The target is a guanylate cyclase domain-containing protein from Thermomonosporaceae.

Here is its sequence: MSDQPVHRSILVIDIEGSTAAGRTNPIRRELRSRVYDMLAGAMEYSGIDYRWCDPFEDRGDGVLILMHPVDELPKTLLLSRLVPKLAHQLVEYNGSLPATERTRRGLRLRAAVHAGEVHRDGKGCFGEAVDLACRLLDAPKLKQCLRDNPSPMVLVVSEEFYWAIVRHGYEGICPTTYHPGLKVSLGGRRSQGYVHVPSVLRLTAALQDHVA

And here is our starting minibinder: SPSNYSGYLLFMAALRIMEILKELRENPTQELIDDLRAIYNEFKDIPPSQGGLTAEQKELMLKVIRQNEEKVRRQQ

Folding the sequences together gives this model.
Amino acid sequence: MSDQPVHRSILVIDIEGSTAAGRTNPIRRELRSRVYDMLAGAMEYSGIDYRWCDPFEDRGDGVLILMHPVDELPKTLLLSRLVPKLAHQLVEYNGSLPATERTRRGLRLRAAVHAGEVHRDGKGCFGEAVDLACRLLDAPKLKQCLRDNPSPMVLVVSEEFYWAIVRHGYEGICPTTYHPGLKVSLGGRRSQGYVHVPSVLRLTAALQDHVA
Amino acid sequence: SPSNYSGYLLFMAALRIMEILKELRENPTQELIDDLRAIYNEFKDIPPSQGGLTAEQKELMLKVIRQNEEKVRRQQ
Repeated sequence: MSDQPVHRSILVIDIEGSTAAGRTNPIRRELRSRVYDMLAGAMEYSGIDYRWCDPFEDRGDGVLILMHPVDELPKTLLLSRLVPKLAHQLVEYNGSLPATERTRRGLRLRAAVHAGEVHRDGKGCFGEAVDLACRLLDAPKLKQCLRDNPSPMVLVVSEEFYWAIVRHGYEGICPTTYHPGLKVSLGGRRSQGYVHVPSVLRLTAALQDHVA
Repeated sequence: SPSNYSGYLLFMAALRIMEILKELRENPTQELIDDLRAIYNEFKDIPPSQGGLTAEQKELMLKVIRQNEEKVRRQQ
């Protein structure tokens, strides 16, 4: 195994409430399958070929994705296409459920985005970049933001990712919708994340507004 | 499978529709109207459960098309 780190963009996702009382193991299996299907659709929409990703790492009720630093996969696609498409798919899926089933079968996701050096050892991945991404994902403030929000998804980006990508305002990325102050500690060092609720498409509303 | 991608196809079309609506507000052209009509025709016979347009969306799209055709004709 190589002892050398490799650079990766990191996307890690968890399902909210996967252990809630009404979510039996068959339901959890179905929800996991739907998340993987949504990821496949979001990758295709974004123009992201799986060749540019390491094999996805299953986290039980979530997934860790490591993306290669290739020109075909600029970091902006994660925020301008991939994440918004995921959020849209969640809205559509949840809207397809009878209202009485939305608590049991509805999908709500937390997601974290970072980039840095990771180690791969044939069993999985590790390193401080992975640890930071997971710490941001598990932050109590991020969980609270999702609970308090009607949107089915909340995103946190690392401070490093914010400064490298978000603050520049590239197409499809609005810096003012990324809010600082999600604090975490890693090995005694302080770090922060920027929290964002992805925008979802409102086709009917846009058509109505145009007609009016 | 079609069920895995039903929301994907509508999402892609919705993005294009919203871009067209933005451009029509600034400068209605027959080319933009024709693009919008092509999307309508692609999705009009697909059930909403399979990624098609709802009845309300179809009605609104046709109204947008008609209104903008009137604008283009008046500007000629």

Every structure and outcome we discuss is computed rather than measured.

We begin with Phe11→Glu, in the binder's first helix, where the phenylalanine rests against the target's Leu201. This variant is predicted to be a stronger binder than the starting design, and we keep it. The binder shifts, and Glu11 hydrogen-bonds to the target's His196 and Ser199 while touching Pro198. Binder residues Leu10, Ala14 and Leu15 also find new contacts. The likely lesson is that a carboxylate can use polar partners that a phenyl ring cannot, though the new pose may contribute too.

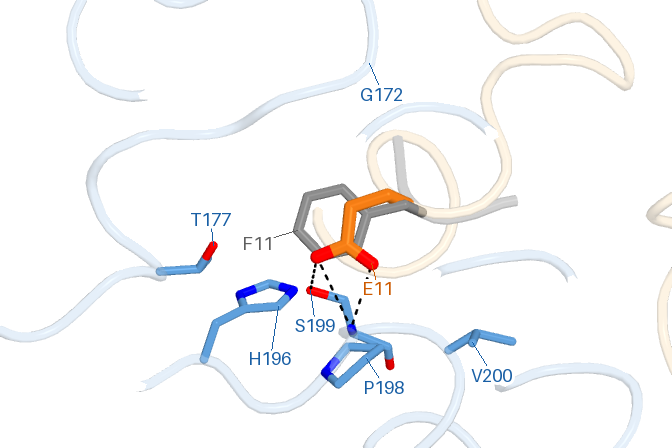
Phe11→Glu, with the old binder laid onto the new pose, shows the old side chain in gray, the new in orange, and target residues including His196 and Ser199 in blue. In every panel, a dashed line is a polar contact in that particular model; the text follows the consensus of the predictions, so the two can differ.

Next comes Ala14→Leu, one turn along, where the alanine touches the target's Ser199 and Leu203. In the prediction, this variant loses affinity, so alanine stays. Leucine keeps only the Leu203 contact, the pose shifts, and the binder's Glu11 loses its hydrogen bond to the target's Ser199 backbone. The extra bulk probably pushes the helix out of position.

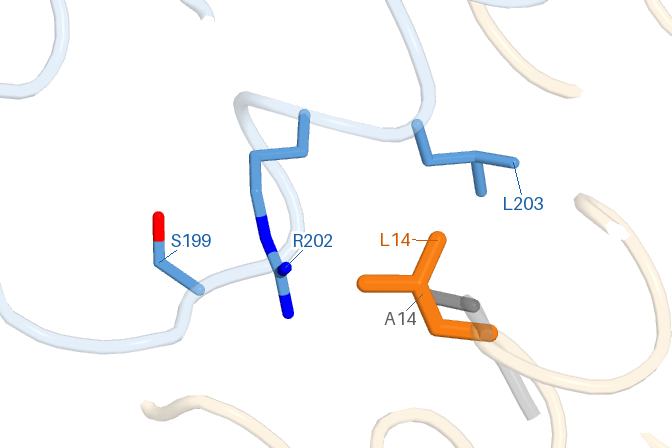
Ala14→Leu is shown with target Ser199, Arg202 and Leu203, the old binder laid onto the new pose.

Now take Gly51→Ala/Gly52→Gln, in the loop before the binder's third helix. Gly51 grazes the target's Lys85, and the Gly52 backbone hydrogen-bonds to the target's His88. Following these changes, the modelled complex is more stable, and both carry forward. The Ala51 backbone bonds to Lys85 and His88, taking over from the binder's Ser49 and Pro48, while Gln52 keeps the His88 bond and reaches the target's Tyr45. Replacing flexible glycines may steady the loop, but we cannot credit either change alone.

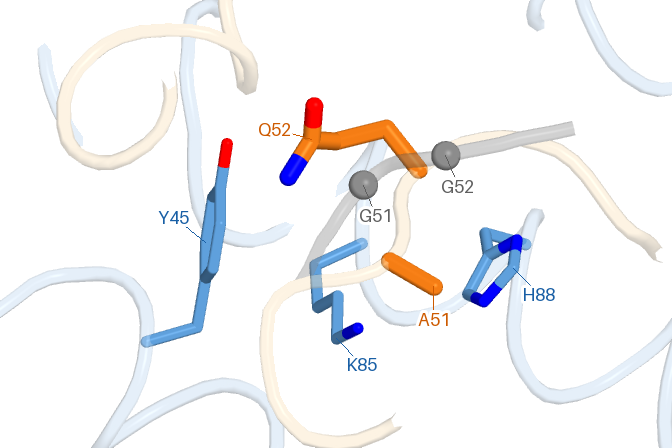
Gly51→Ala/Gly52→Gln appears beside target Tyr45, Lys85 and His88.

Back in the first helix, Leu10→Tyr replaces a side chain lying against the target's Pro84 and Val200. Predicted affinity for the target worsens, and we keep leucine. Tyrosine still meets Pro84 but trades Val200 for the target's Lys85 and His88. A compact aliphatic group may simply suit that nonpolar pair better.

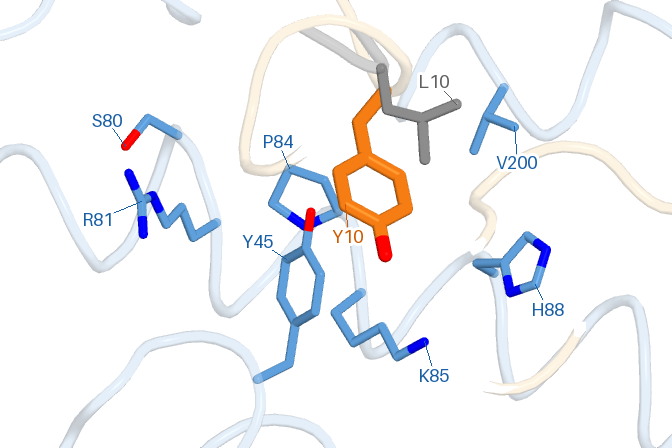
Leu10→Tyr is drawn with target residues including Pro84, Lys85, His88 and Val200.

What about Gly7→His? This glycine, in the loop leading into the first helix, has no lasting contact with the target. If you make this change, predicted binding goes down sharply, so we discard it. Histidine hydrogen-bonds to the target's Tyr45 and touches Pro84 and Lys85, while the binder's Leu15 and Gln67 lose interactions. New contacts evidently guarantee nothing; perhaps the loop needs glycine's small size or backbone freedom.

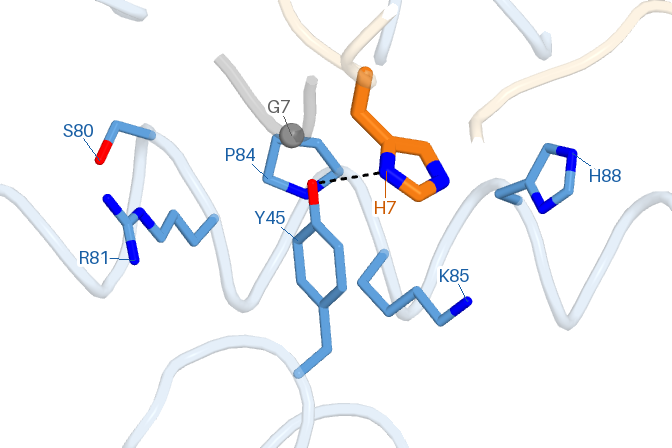
Gly7→His is shown near target Tyr45, Pro84 and Lys85.

In the same loop we try Ser6→Val/Gly7→Phe, where neither original residue holds steadily to the target. As a variant of the best design so far, this is predicted to be a much weaker binder, and we set it aside. Val6 finds no regular partner, Phe7 lies against the target's Tyr45 and Pro84, and the binder's Leu15 again loses the target's Cys174. That fits a cost for bulk at position 7, although valine could share the blame.

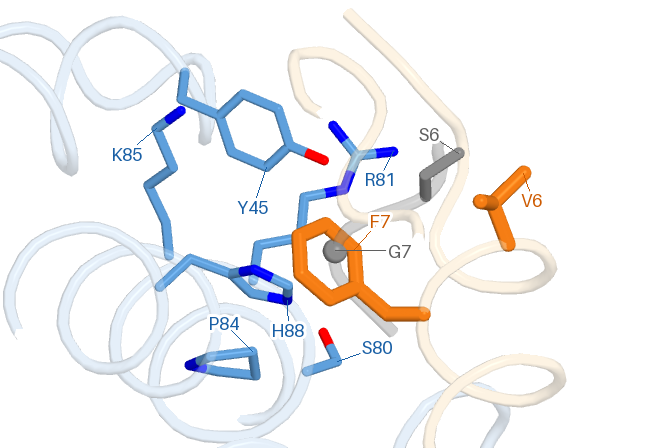
Ser6→Val/Gly7→Phe appears with target residues including Tyr45 and Pro84.

The next trial is Leu24→Lys/Gln57→His. Leu24, in the first helix, just brushes the target's His210; Gln57, in the third, hydrogen-bonds to the target's Thr204 and Val200 backbone. The variant loses a great deal of predicted affinity and is dropped. Its placement on the target is too uncertain for us to read contacts. Disrupted glutamine bonds or a newly introduced charge could each be responsible.

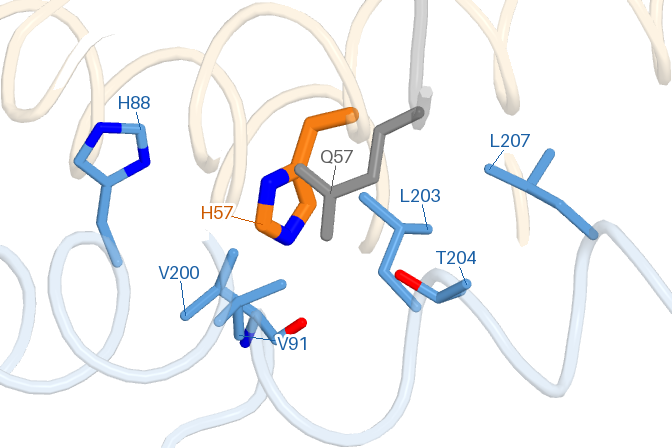
Gln57→His is shown near target Val200 and Thr204, the variant laid onto the earlier design's pose.

Now consider Met18→Leu, in the first helix, where methionine touches the target's Ser199, Arg202, Leu203 and Ala206. Following this change, the complex is predicted to be more stable, and we adopt it. Leucine gives up Ala206 but keeps the rest. Nearby, the binder's Ala14 reaches the target's Leu203, and its Leu21 and Arg25 gain hydrogen bonds to the target's His210 and Asp209, respectively. The shorter, less flexible side chain may let the helix settle more snugly.

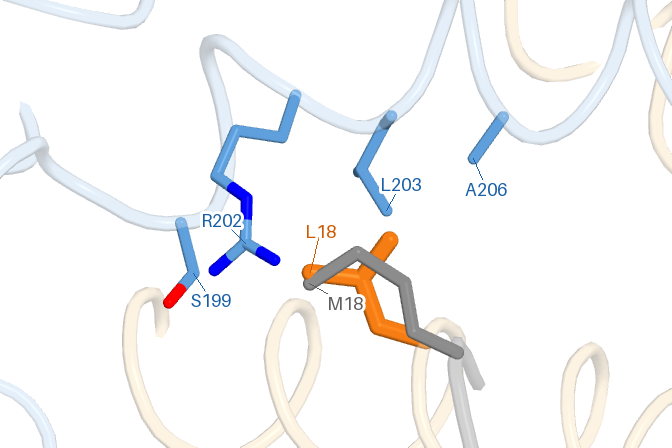
Met18→Leu sits among target Ser199, Arg202, Leu203 and Ala206.

Leu53→Thr alters a binder loop residue that only skims the target's His88 and Leu203. Computed affinity worsens, so leucine remains. The threonine backbone gains a hydrogen bond to His88, and the contacts do not explain the loss. Possibly leucine helps support the binder's own fold.

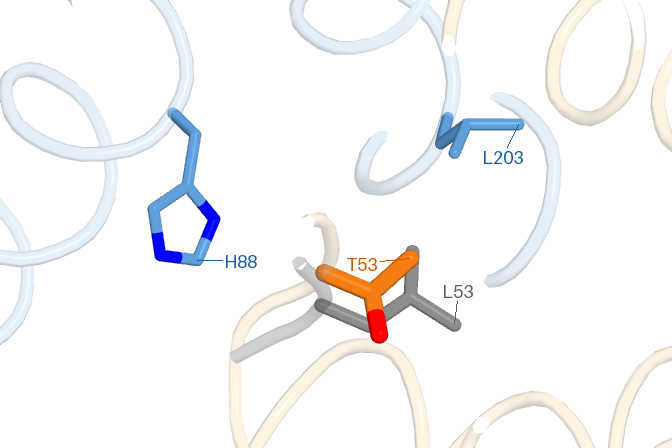
Leu53→Thr is drawn beside target His88 and Leu203.

Then there is Tyr8→Arg, at a binder loop position with no consistent target partner. If you make this change, predicted binding stays about where it was, and we stay with tyrosine. Arginine finds no steady partner either, which probably explains the indifference.

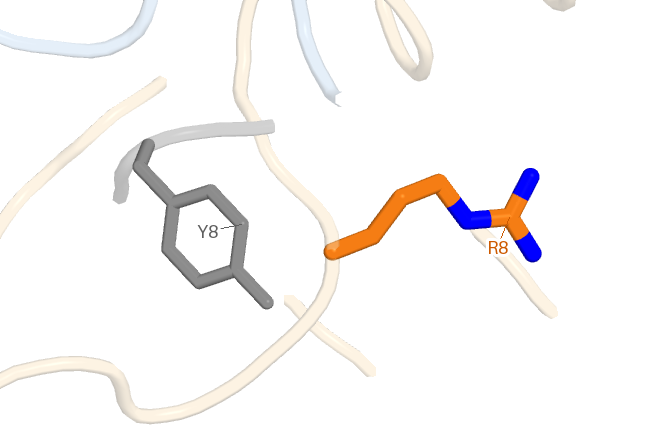
Tyr8→Arg is shown with the old binder laid onto the new pose and no target residue close enough to draw.

Our next pair is Glu11→Gln/Gln57→Leu. Glu11 currently hydrogen-bonds to the target's Ser199, while Gln57 bonds to the target's Val200 backbone and Thr204 and touches Leu203. Against the best design so far, this is expected to be a far weaker binder, and neither change stays. Gln11 turns to the target's Gly172 backbone, and Leu57 touches Leu203 and Thr204 without hydrogen bonding. Losing the original polar anchors is a plausible cause, though we cannot separate their contributions.

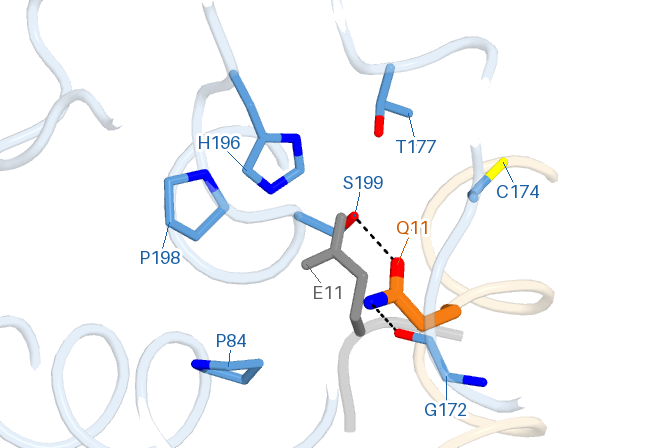
Glu11→Gln appears with target residues including Gly172, His196 and Ser199.

Now we try Leu24→Lys/Leu60→Ala. Leu24 lightly contacts the target's His210, and Leu60, in the third helix, leans on the target's Leu207 and Gln208. This variant loses much of its computed affinity, so both leucines remain. Again, no reliable bound arrangement emerges. Both trials containing Lys24 end this way, which casts suspicion on it, but it is never tested alone, and alanine also removes nonpolar surface.

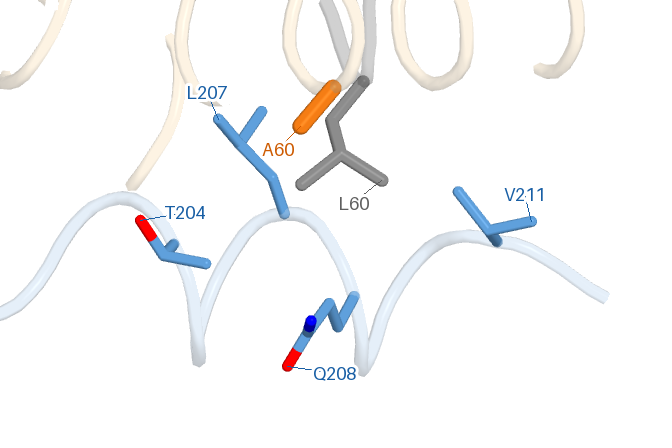
Leu60→Ala is shown near target Leu207 and Gln208, the variant laid onto the earlier design's pose.

Farther along the third helix, Gln67→Arg replaces a residue touching the target's Val211. Following this change, the modelled complex is about equally stable, and glutamine stays. Arginine keeps that contact and bonds to the backbone of the target's Val211 and Ala212, while the binder's Arg25 loses its bond to the target's Asp209 backbone. These effects may cancel, or bonds to a chain end may be worth little.

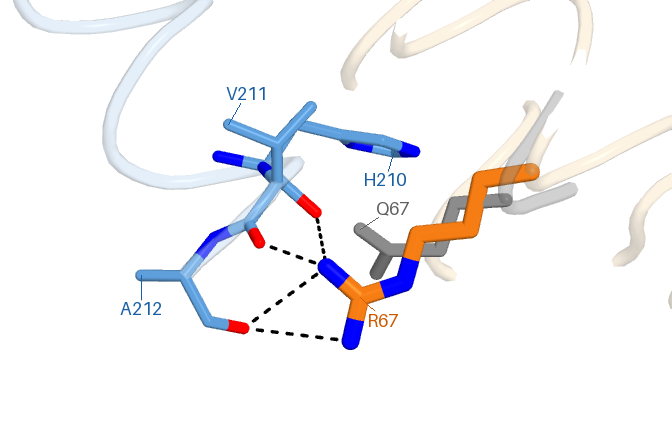
Gln67→Arg is drawn with target His210, Val211 and Ala212.

Consider Leu9→Ser/Met61→Trp. Leu9, just before the first helix, rests on the target's Glu171 and Gly172; Met61, in the third, meets the target's Leu207. Predicted affinity worsens greatly, and we keep neither change. Serine makes no lasting contact, and tryptophan, for all its size, only grazes Leu207. Poorer packing at either site, or both, could account for the loss.

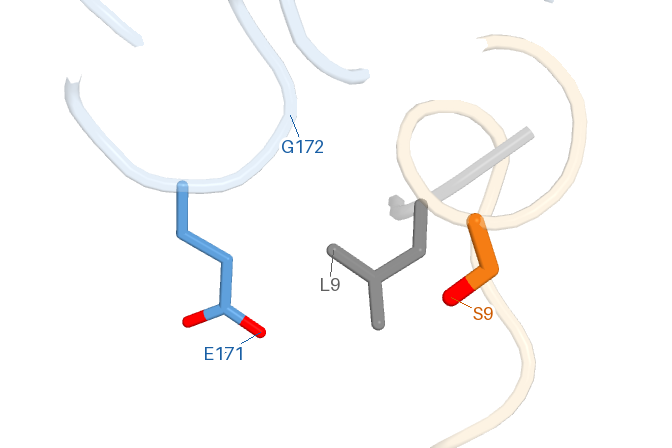
Leu9→Ser appears beside target Glu171 and Gly172.

With Tyr8→Thr, we return to the loop tyrosine that lacks a steady target contact. If you make this change, binding is expected to stay roughly level, and the best design so far stands. Threonine also stays uninvolved, suggesting, as arginine does, a tolerant position.

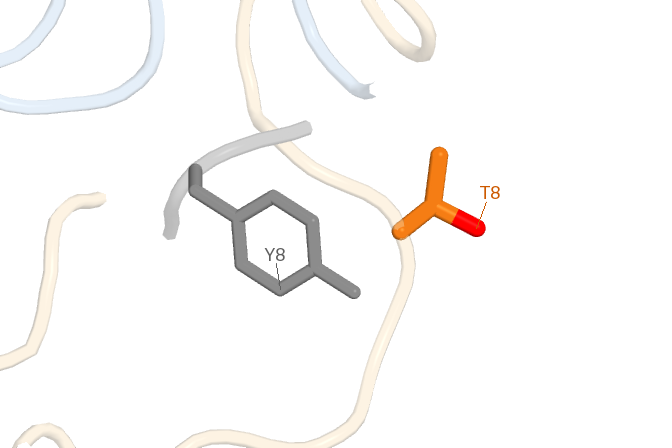
Tyr8→Thr is shown with the old binder laid onto the new pose and no target residue within drawing range.

The best design overall therefore carries Phe11→Glu/Met18→Leu/Gly51→Ala/Gly52→Gln. It is predicted to bind far better than the start, with a confidently modelled interface.

Here is its sequence: SPSNYSGYLLEMAALRILEILKELRENPTQELIDDLRAIYNEFKDIPPSQAQLTAEQKELMLKVIRQNEEKVRRQQ

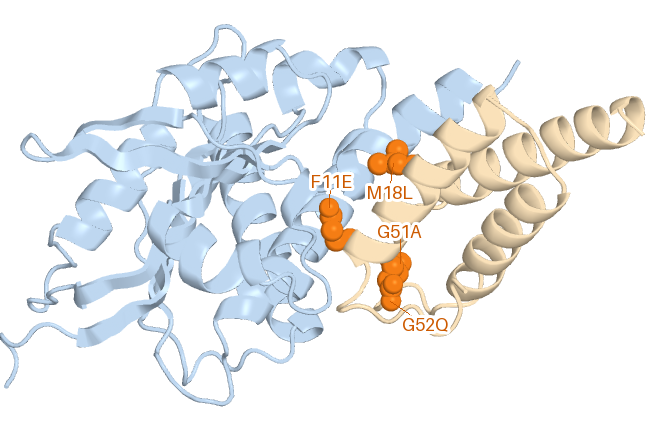
The whole final complex shows the target in pale blue, the binder in pale orange, and side chains that differ from the start as orange spheres.

So what does this target want? The predictions favor a nonpolar binder face along the target's helical stretch from Ser199 to His210, especially around Leu203 and Leu207. The binder supplies it through a small Ala14, leucine in preference to methionine at 18, and Ile17, Leu21, Leu60 and Met61. Its Leu9 and Leu10 extend that face toward the target's Gly172 and Pro84.

Around this face, the favored design places polar partners: binder Glu11 for target Ser199, binder Gln57 for target Val200 and Thr204, and binder Arg25 for target Asp209. Its Ala51 and Gln52, favored as a pair, offer their backbone to the target's Lys85 and His88. Binder positions 8 and 67 tolerate the changes tried without a predicted gain.

The predictions argue against bulk at binder positions 7 and 14, tyrosine at 10 and threonine at 53. Less certainly, because those changes come in pairs, they also discourage lysine at 24 and disturbing Leu9, Glu11, Gln57, Leu60 or Met61.